A nanobody against a non-specific lipid-transfer protein from Amborella trichopoda

The binder covers a patch of helix and loop on this plant lipid-transfer protein, where small hydrophobic side chains mix with polar groups and exposed backbone. All structures and binding outcomes here are computed predictions, with nothing measured at the bench.

Target sequence: MENIGPCVNYLVIKNGTGTPSTDCCTGVKNLKGMANTTENRRAICNCLENEAAKIPQIDPQAVKMLPEKCRVTLGFPISLNTTCSSIQ

Starting nanobody: EVQLVESGGGLVQPGGSLRLSCVGSGRSLSGYALGWYRQAPGQEPEFLARIMPSGLIVYADSVKGRFTISRDLAKSTVYLQMDYLKPEDTAVYYCNAIDFDIVETAWGQGTQVTVSS

This is the structural model for those sequences.
Amino acid sequence: MENIGPCVNYLVIKNGTGTPSTDCCTGVKNLKGMANTTENRRAICNCLENEAAKIPQIDPQAVKMLPEKCRVTLGFPISLNTTCSSIQ
Amino acid sequence: EVQLVESGGGLVQPGGSLRLSCVGSGRSLSGYALGWYRQAPGQEPEFLARIMPSGLIVYADSVKGRFTISRDLAKSTVYLQMDYLKPEDTAVYYCNAIDFDIVETAWGQGTQVTVSS
């Protein structure tokens, strides 16, 4: 799932001061809509970890603010500081 | 706040190897995404490698197969093993730590690597 590929230009803007594109926010909403089973939530977590790892200039504030800037509440906890297999 | 200090840089001949170390202090590194970057004069910084808190590792294509990132959390240290060094690897090498939960980014001051005959 390449839902956050369009978010890269936003995720590298320092201190989360950018605005995510419409395509980026559509991807975030798609991920929220898919978070209906434990297996899907874990898969989303793994996908987000992999994408964050690949973005050279990733800004942690931008990552943290992304759901709010897209007006999306994920409804389950995701932390890049923990393993995705622990998500219920 | 974590503080990072790099070491291990120096002058090496083409084809040689170096191991860079980056020691963290102030906080445990276990919650940090740990990375290596380099910058040559007049160039944009280049991402090289990252190890995520989970242990997931990513490399830039330019160094894949030649560079290896690793960490020893008990020693608060992240390493970059650099093999088959080329003149284009000449740069200042920086380590970096990111905590996505508390929104913290730390950089070391850098260590010079020079690959020349």
């Amino acid at each position: 799932m390449e839902n956050i590929g369009p978010c890269v230009n936003y995720l590298v803007i320092k201190n989360g001061t950018g605005t995510p594109s419409t395509d980026c926010c559509t991807g975030v909403k798609n991920l929220k809509g898919m978070a209906n089973t434990t297996e899907n939530r874990r898969a989303i977590c793994n996908c987000l970890e992999n994408e964050a790892a690949k973005i050279p200039q990733i800004d942690p504030q931008a990552v943290k603010m992304l759901p709010e800037k897209c007006r999306v509440t994920l409804g389950f906890p995701i932390s890049l500081n923990t393993t995705c297999s622990s998500i219920q | 706040e974590v503080q990072l200090v790099e070491s291990g840089g120096g002058l090496v001949q083409p084809g040689g190897s170096l191991r860079l170390s980056c020691v963290g202090s102030g906080r445990s590194l276990s919650g940090y995404a740990l990375g290596w970057y380099r910058q040559a004069p007049g160039q944009e910084p280049e991402f090289l490698a990252r190890i995520m808190p989970s242990g997931l590792i990513v490399y830039a294509d330019s160094v894949k197969g030649r560079f290896t990132i690793s960490r020893d959390l008990a020693k608060s240290t992240v390493y970059l093993q650099m093999d088959y060094l080329k003149p284009e690897d000449t740069a200042v090498y920086y380590c970096n730590a990111i905590d996505f939960d508390i929104v913290e980014t730390a950089w070391g001051q850098g260590t010079q690597v020079t690959v020349s005959s």

The patch spans target residues E49 to K64 and S79 to T83. Numbering is sequential along each chain, not an antibody scheme. Each round makes one substitution in the baseline, the best design so far.

Q: Does changing D to P at position 101, in CDR3, gain or lose affinity?

A: It is predicted to lose a great deal. D101 hydrogen-bonds to target S79 and N81, and through its backbone to target K64. With proline, the complex cannot be modelled reliably. Proline lacks both a carboxylate and a backbone NH, so it probably cannot sustain that network.

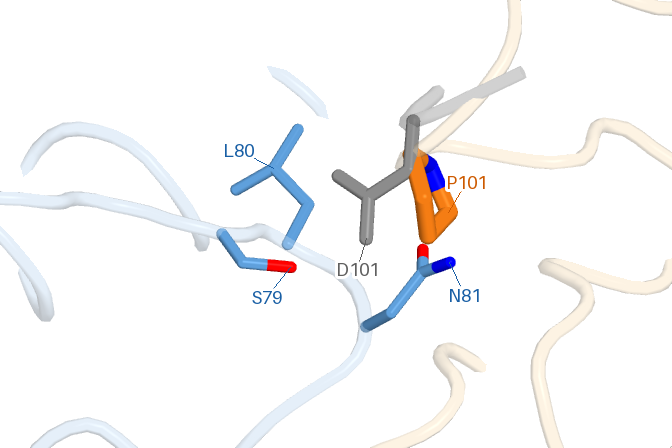
D to P at position 101, overlaid on the baseline pose near target S79, L80 and N81, with the old side chain gray, the new one orange and target residues blue. Only one of the repeated predictions is pictured each time, with dashes for its possible hydrogen bonds; a bond that most other predictions lack is treated as absent in the text.

Q: Does S to A at position 54, in CDR2, make a better or a worse binder?

A: A worse one, by prediction. S54 hydrogen-bonds to target E49, whereas alanine only grazes target E49, T82 and T83. Binder M52 and L56 also lose contact with E49, suggesting that the hydroxyl holds this part of the loop in place.

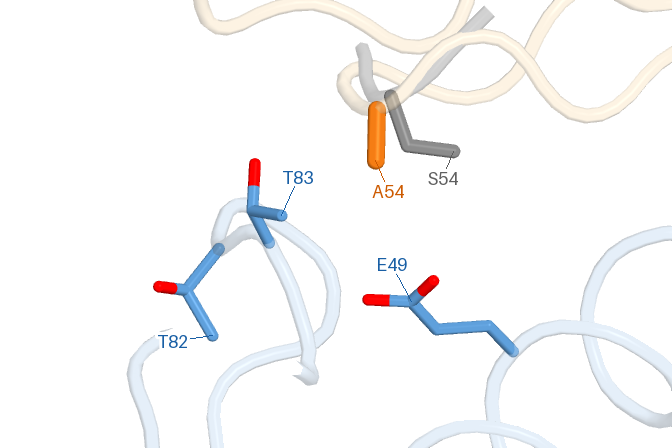
S to A at position 54, with target E49, T82 and T83.

Q: Would L to N at position 56, in CDR2, bind more weakly or more strongly?

A: More weakly, the prediction says. Leucine rests against target E49 and N50. Asparagine trades that for a hydrogen bond to N50, which apparently does not repay the lost nonpolar contact.

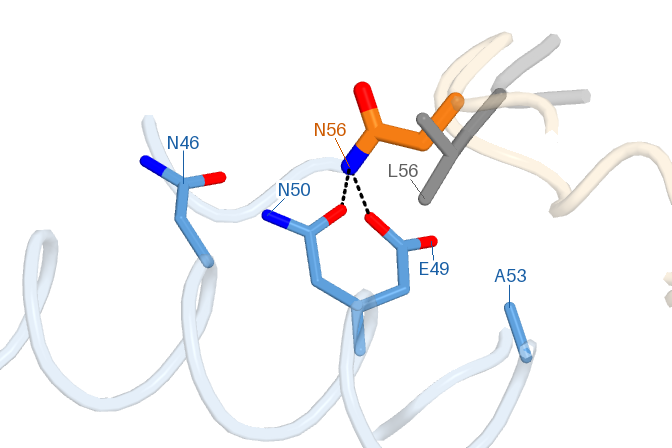
L to N at position 56, with target N46, E49, N50 and A53.

Q: Would F to M at position 100, in CDR3, outcompete the baseline?

A: No, it is expected to lose badly. F100 nestles among target I58, P60, V63 and L80, and the methionine variant finds no convincing placement. A flexible hydrophobic chain seems a poor replacement for a flat, rigid ring.

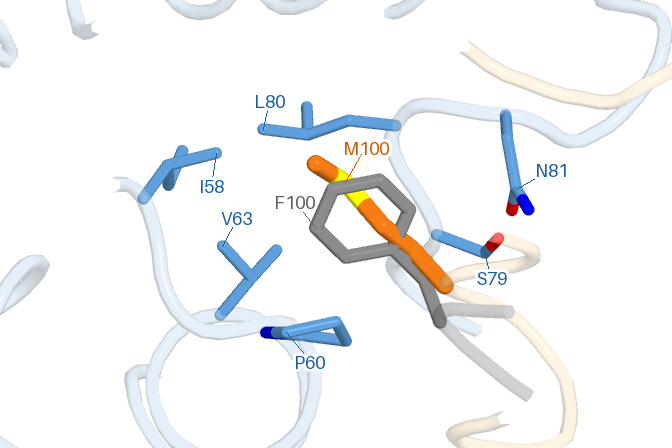
F to M at position 100, with target I58, P60, V63 and L80.

Q: Does F to V at position 100 raise or lower affinity?

A: Predicted affinity falls steeply, and the model cannot settle on a bound arrangement. Valine is hydrophobic but probably too short to span the four target residues that phenylalanine reaches.

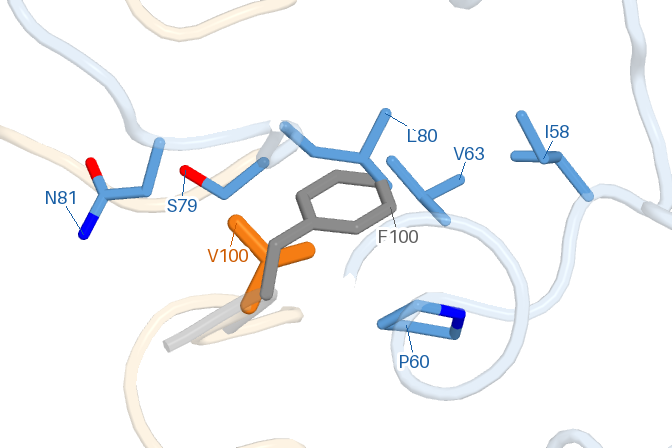
F to V at position 100, with target I58, P60, V63 and L80.

Q: Is the binder better or worse with L to S at position 56?

A: Much worse, as modelled. Where leucine meets target E49 and N50, serine just brushes N50. It offers neither leucine's bulk nor the hydrogen bond asparagine makes, which may explain the larger loss.

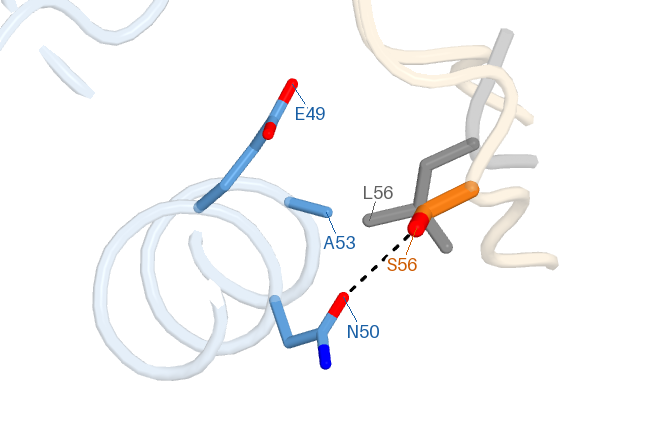
L to S at position 56, with target E49, N50 and A53.

Q: Would F to Y at position 100 weaken or strengthen binding?

A: It is predicted to weaken it greatly, leaving no trustworthy complex. The ring survives, but its added hydroxyl may be too bulky or too polar for the hydrophobic cluster around target I58 and V63.

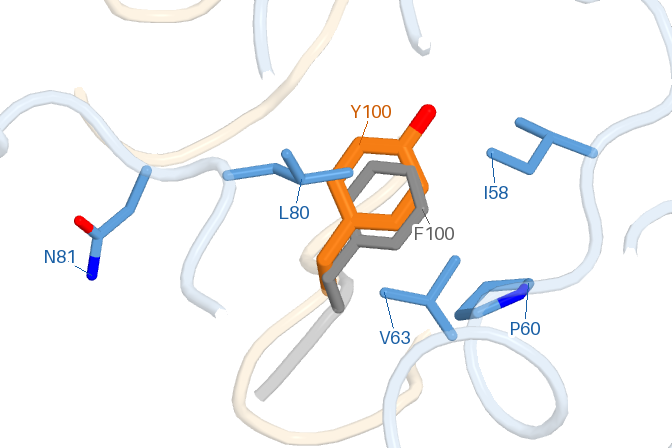
F to Y at position 100, with target I58, P60, V63 and L80.

Q: Could V to L at position 58, just past the CDR2 loop tip, beat the baseline?

A: No, it is expected to fall far behind. Valine lies against target A53 and K54, and with leucine the binder's placement becomes uncertain. The longer side chain may crowd the target helix.

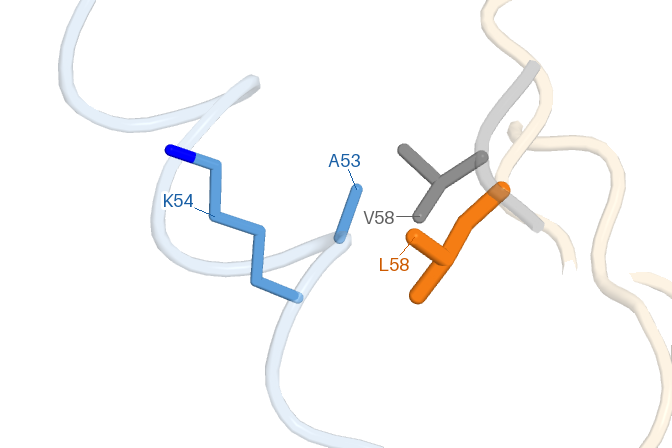
V to L at position 58, with target A53 and K54.

Q: Does V to P at position 103, in CDR3, gain or lose affinity?

A: It gains predicted affinity and becomes the baseline. Proline keeps valine's contacts with target P60, Q61 and K64. Binder R50 adds a hydrogen bond to the backbone of target A52, and the backbone of binder I102 adds one to target K64, while binder G31 loses its bond to target N81. Proline may stiffen CDR3 in a shape that suits this surface.

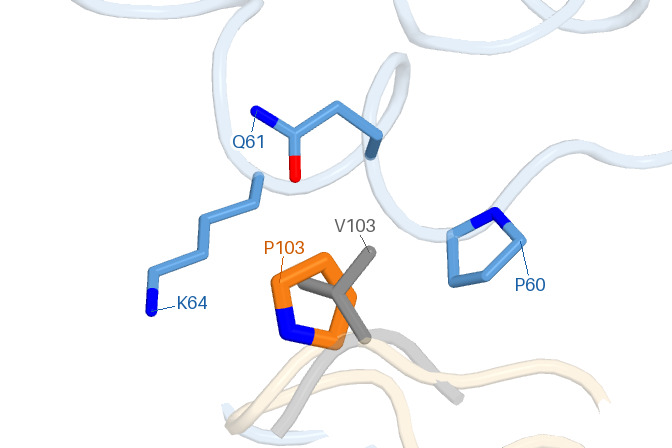
V to P at position 103, with target P60, Q61 and K64.

Q: With P103 in place, does F to Y at position 100 make a better or a worse binder?

A: A far worse one, again by prediction. Tyrosine keeps the contacts with target P60, V63 and L80 and a backbone hydrogen bond to target N81, but loses target I58. Binder R50 loses its bond to target A52, and binder P103 leaves target K64. The hydroxyl appears to disturb the fit beyond its own site.

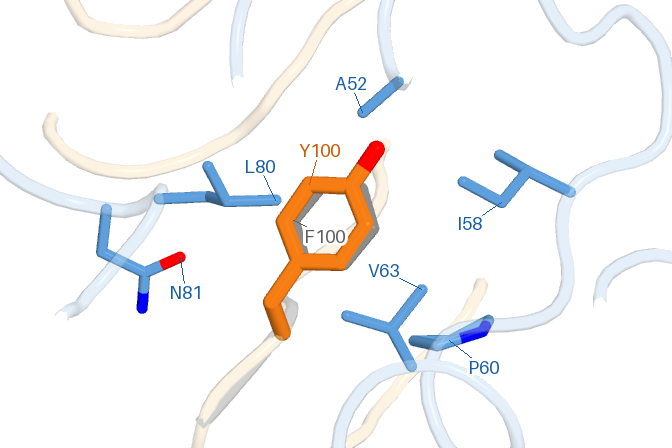
F to Y at position 100, with target A52, I58, P60, V63, L80 and N81.

Q: Would M to R at position 52, in CDR2, bind more weakly or more strongly?

A: Far more weakly, according to a prediction that yields no dependable complex. Methionine sits against target E49 and A53. Although arginine could in principle pair with E49, its large charged tip probably fits poorly in this close contact.

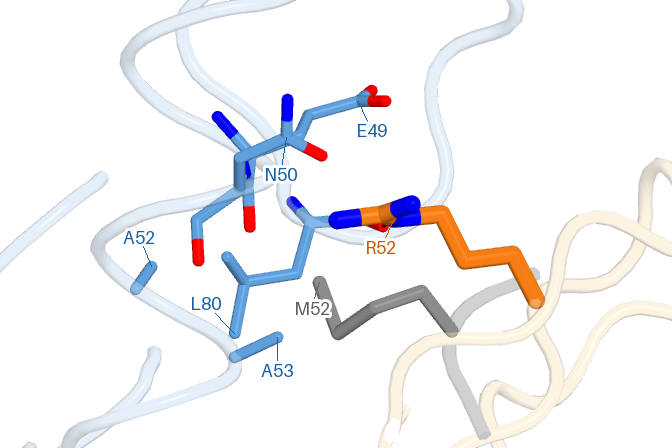
M to R at position 52, with target E49, N50, A52, A53 and L80.

Q: Would V to S at position 58 outcompete the baseline?

A: Yes, it is predicted to, and it is carried forward. Serine keeps contact with target A53 and gives up target K54. Binder R50 now also rests on A53, and binder M52 reaches target A52. A smaller residue may let its neighbours settle closer to the helix.

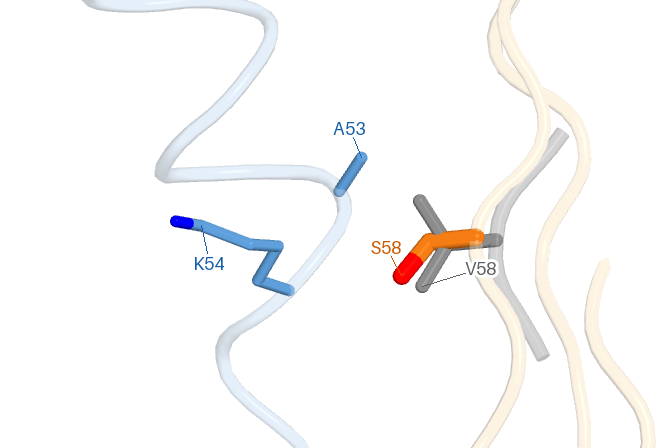
V to S at position 58, with target A53 and K54.

Q: Does P to I at position 53, in CDR2, raise or lower affinity?

A: It lowers predicted affinity sharply. Both residues touch target N81, and the only contact lost is between binder M52 and target A52. That hardly explains so large a drop, though proline may be needed to shape the loop.

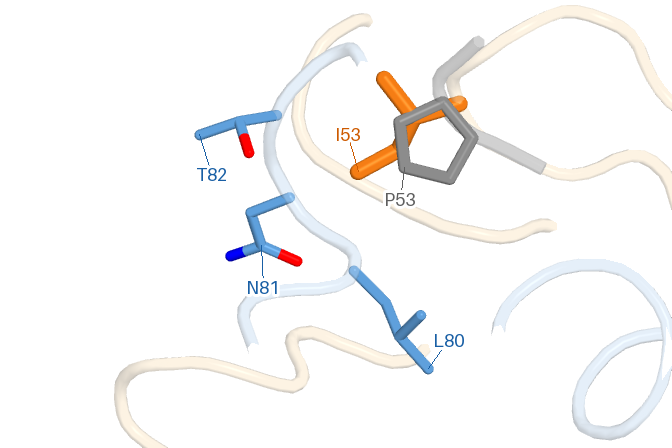
P to I at position 53, with target L80, N81 and T82.

Q: Is the binder better or worse with S to Q at position 58?

A: Much worse, as computed. Serine fits against target A53, while the glutamine variant has no reliable docking position. Since both leucine and glutamine fare badly here, size seems to matter more than polarity.

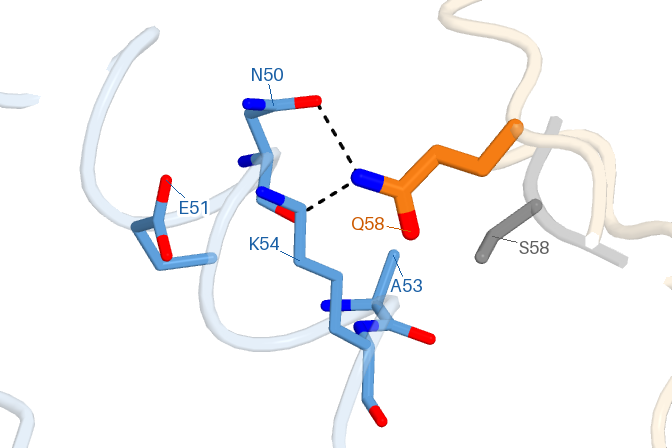
S to Q at position 58, with target N50, E51, A53 and K54.

Q: Would D to N at position 99, in CDR3, weaken or strengthen binding?

A: It is expected to weaken it. Asparagine keeps the hydrogen bond to target N81, and binder Y37 even gains a contact with target P56. The contacts do not account for the loss, but the negative charge may matter.

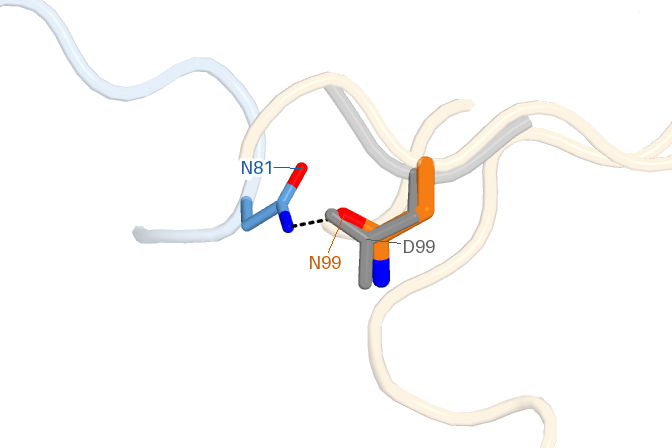
D to N at position 99, with target N81.

Q: Could R to L at position 50, at the start of CDR2, beat the baseline?

A: No, it is predicted to lose heavily. R50 lies against target A53 and hydrogen-bonds to the backbone of target A52, A53, I55 and P56. Leucine's side chain can make none of those bonds, which likely explains why no credible complex emerges.

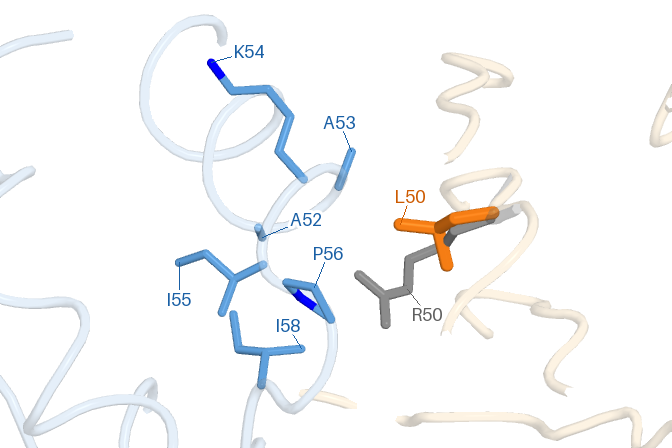
R to L at position 50, overlaid on the baseline pose near target A52, A53, I55 and P56.

Q: Does I to A at position 98, in CDR3, gain or lose affinity?

A: It loses much of its predicted affinity, and its placement is unreliable. Isoleucine leans on target P60. Alanine probably falls short of that ring and may leave a gap beside it.

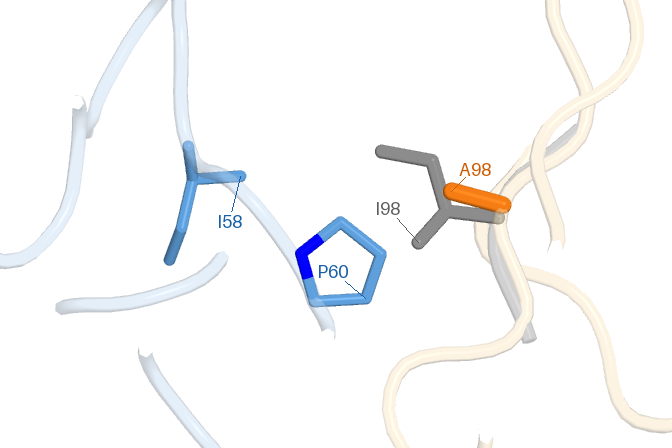
I to A at position 98, overlaid on the baseline pose near target I58 and P60.

The best design overall carries V to P at position 103 and V to S at position 58. It is predicted to bind better than the starting nanobody, with a confidently modelled interface.

Final nanobody: EVQLVESGGGLVQPGGSLRLSCVGSGRSLSGYALGWYRQAPGQEPEFLARIMPSGLISYADSVKGRFTISRDLAKSTVYLQMDYLKPEDTAVYYCNAIDFDIPETAWGQGTQVTVSS

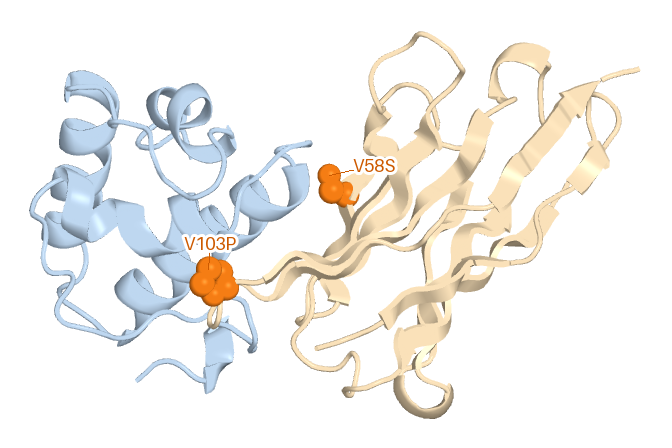
The final complex, with the target pale blue, the binder pale orange and the side chains that differ from the start as orange spheres.

Against this target, the predictions favor two anchors on the binder: phenylalanine at 100 in the hydrophobic cluster of target I58, P60, V63 and L80, and arginine at 50 bonding to the target backbone from A52 to P56. In CDR3, they favor isoleucine at 98 and proline at 103 against target P60, with aspartates at 99 and 101 bonding to target N81. In CDR2, they favor methionine at 52 and leucine at 56 along the target helix, proline at 53, a serine hydroxyl at 54 for target E49, and a small residue such as serine at 58. Binder framework residues Y37 and F47 meet target P56, but remain untested.

On the binder, the predictions argue against longer side chains at 58, arginine at 52, small polar residues at 56, shrinking 98, proline at 101, and removing the hydrogen-bonding groups at 50 or 54. Even close chemical relatives, such as tyrosine at 100 or asparagine at 99, are expected to cost affinity.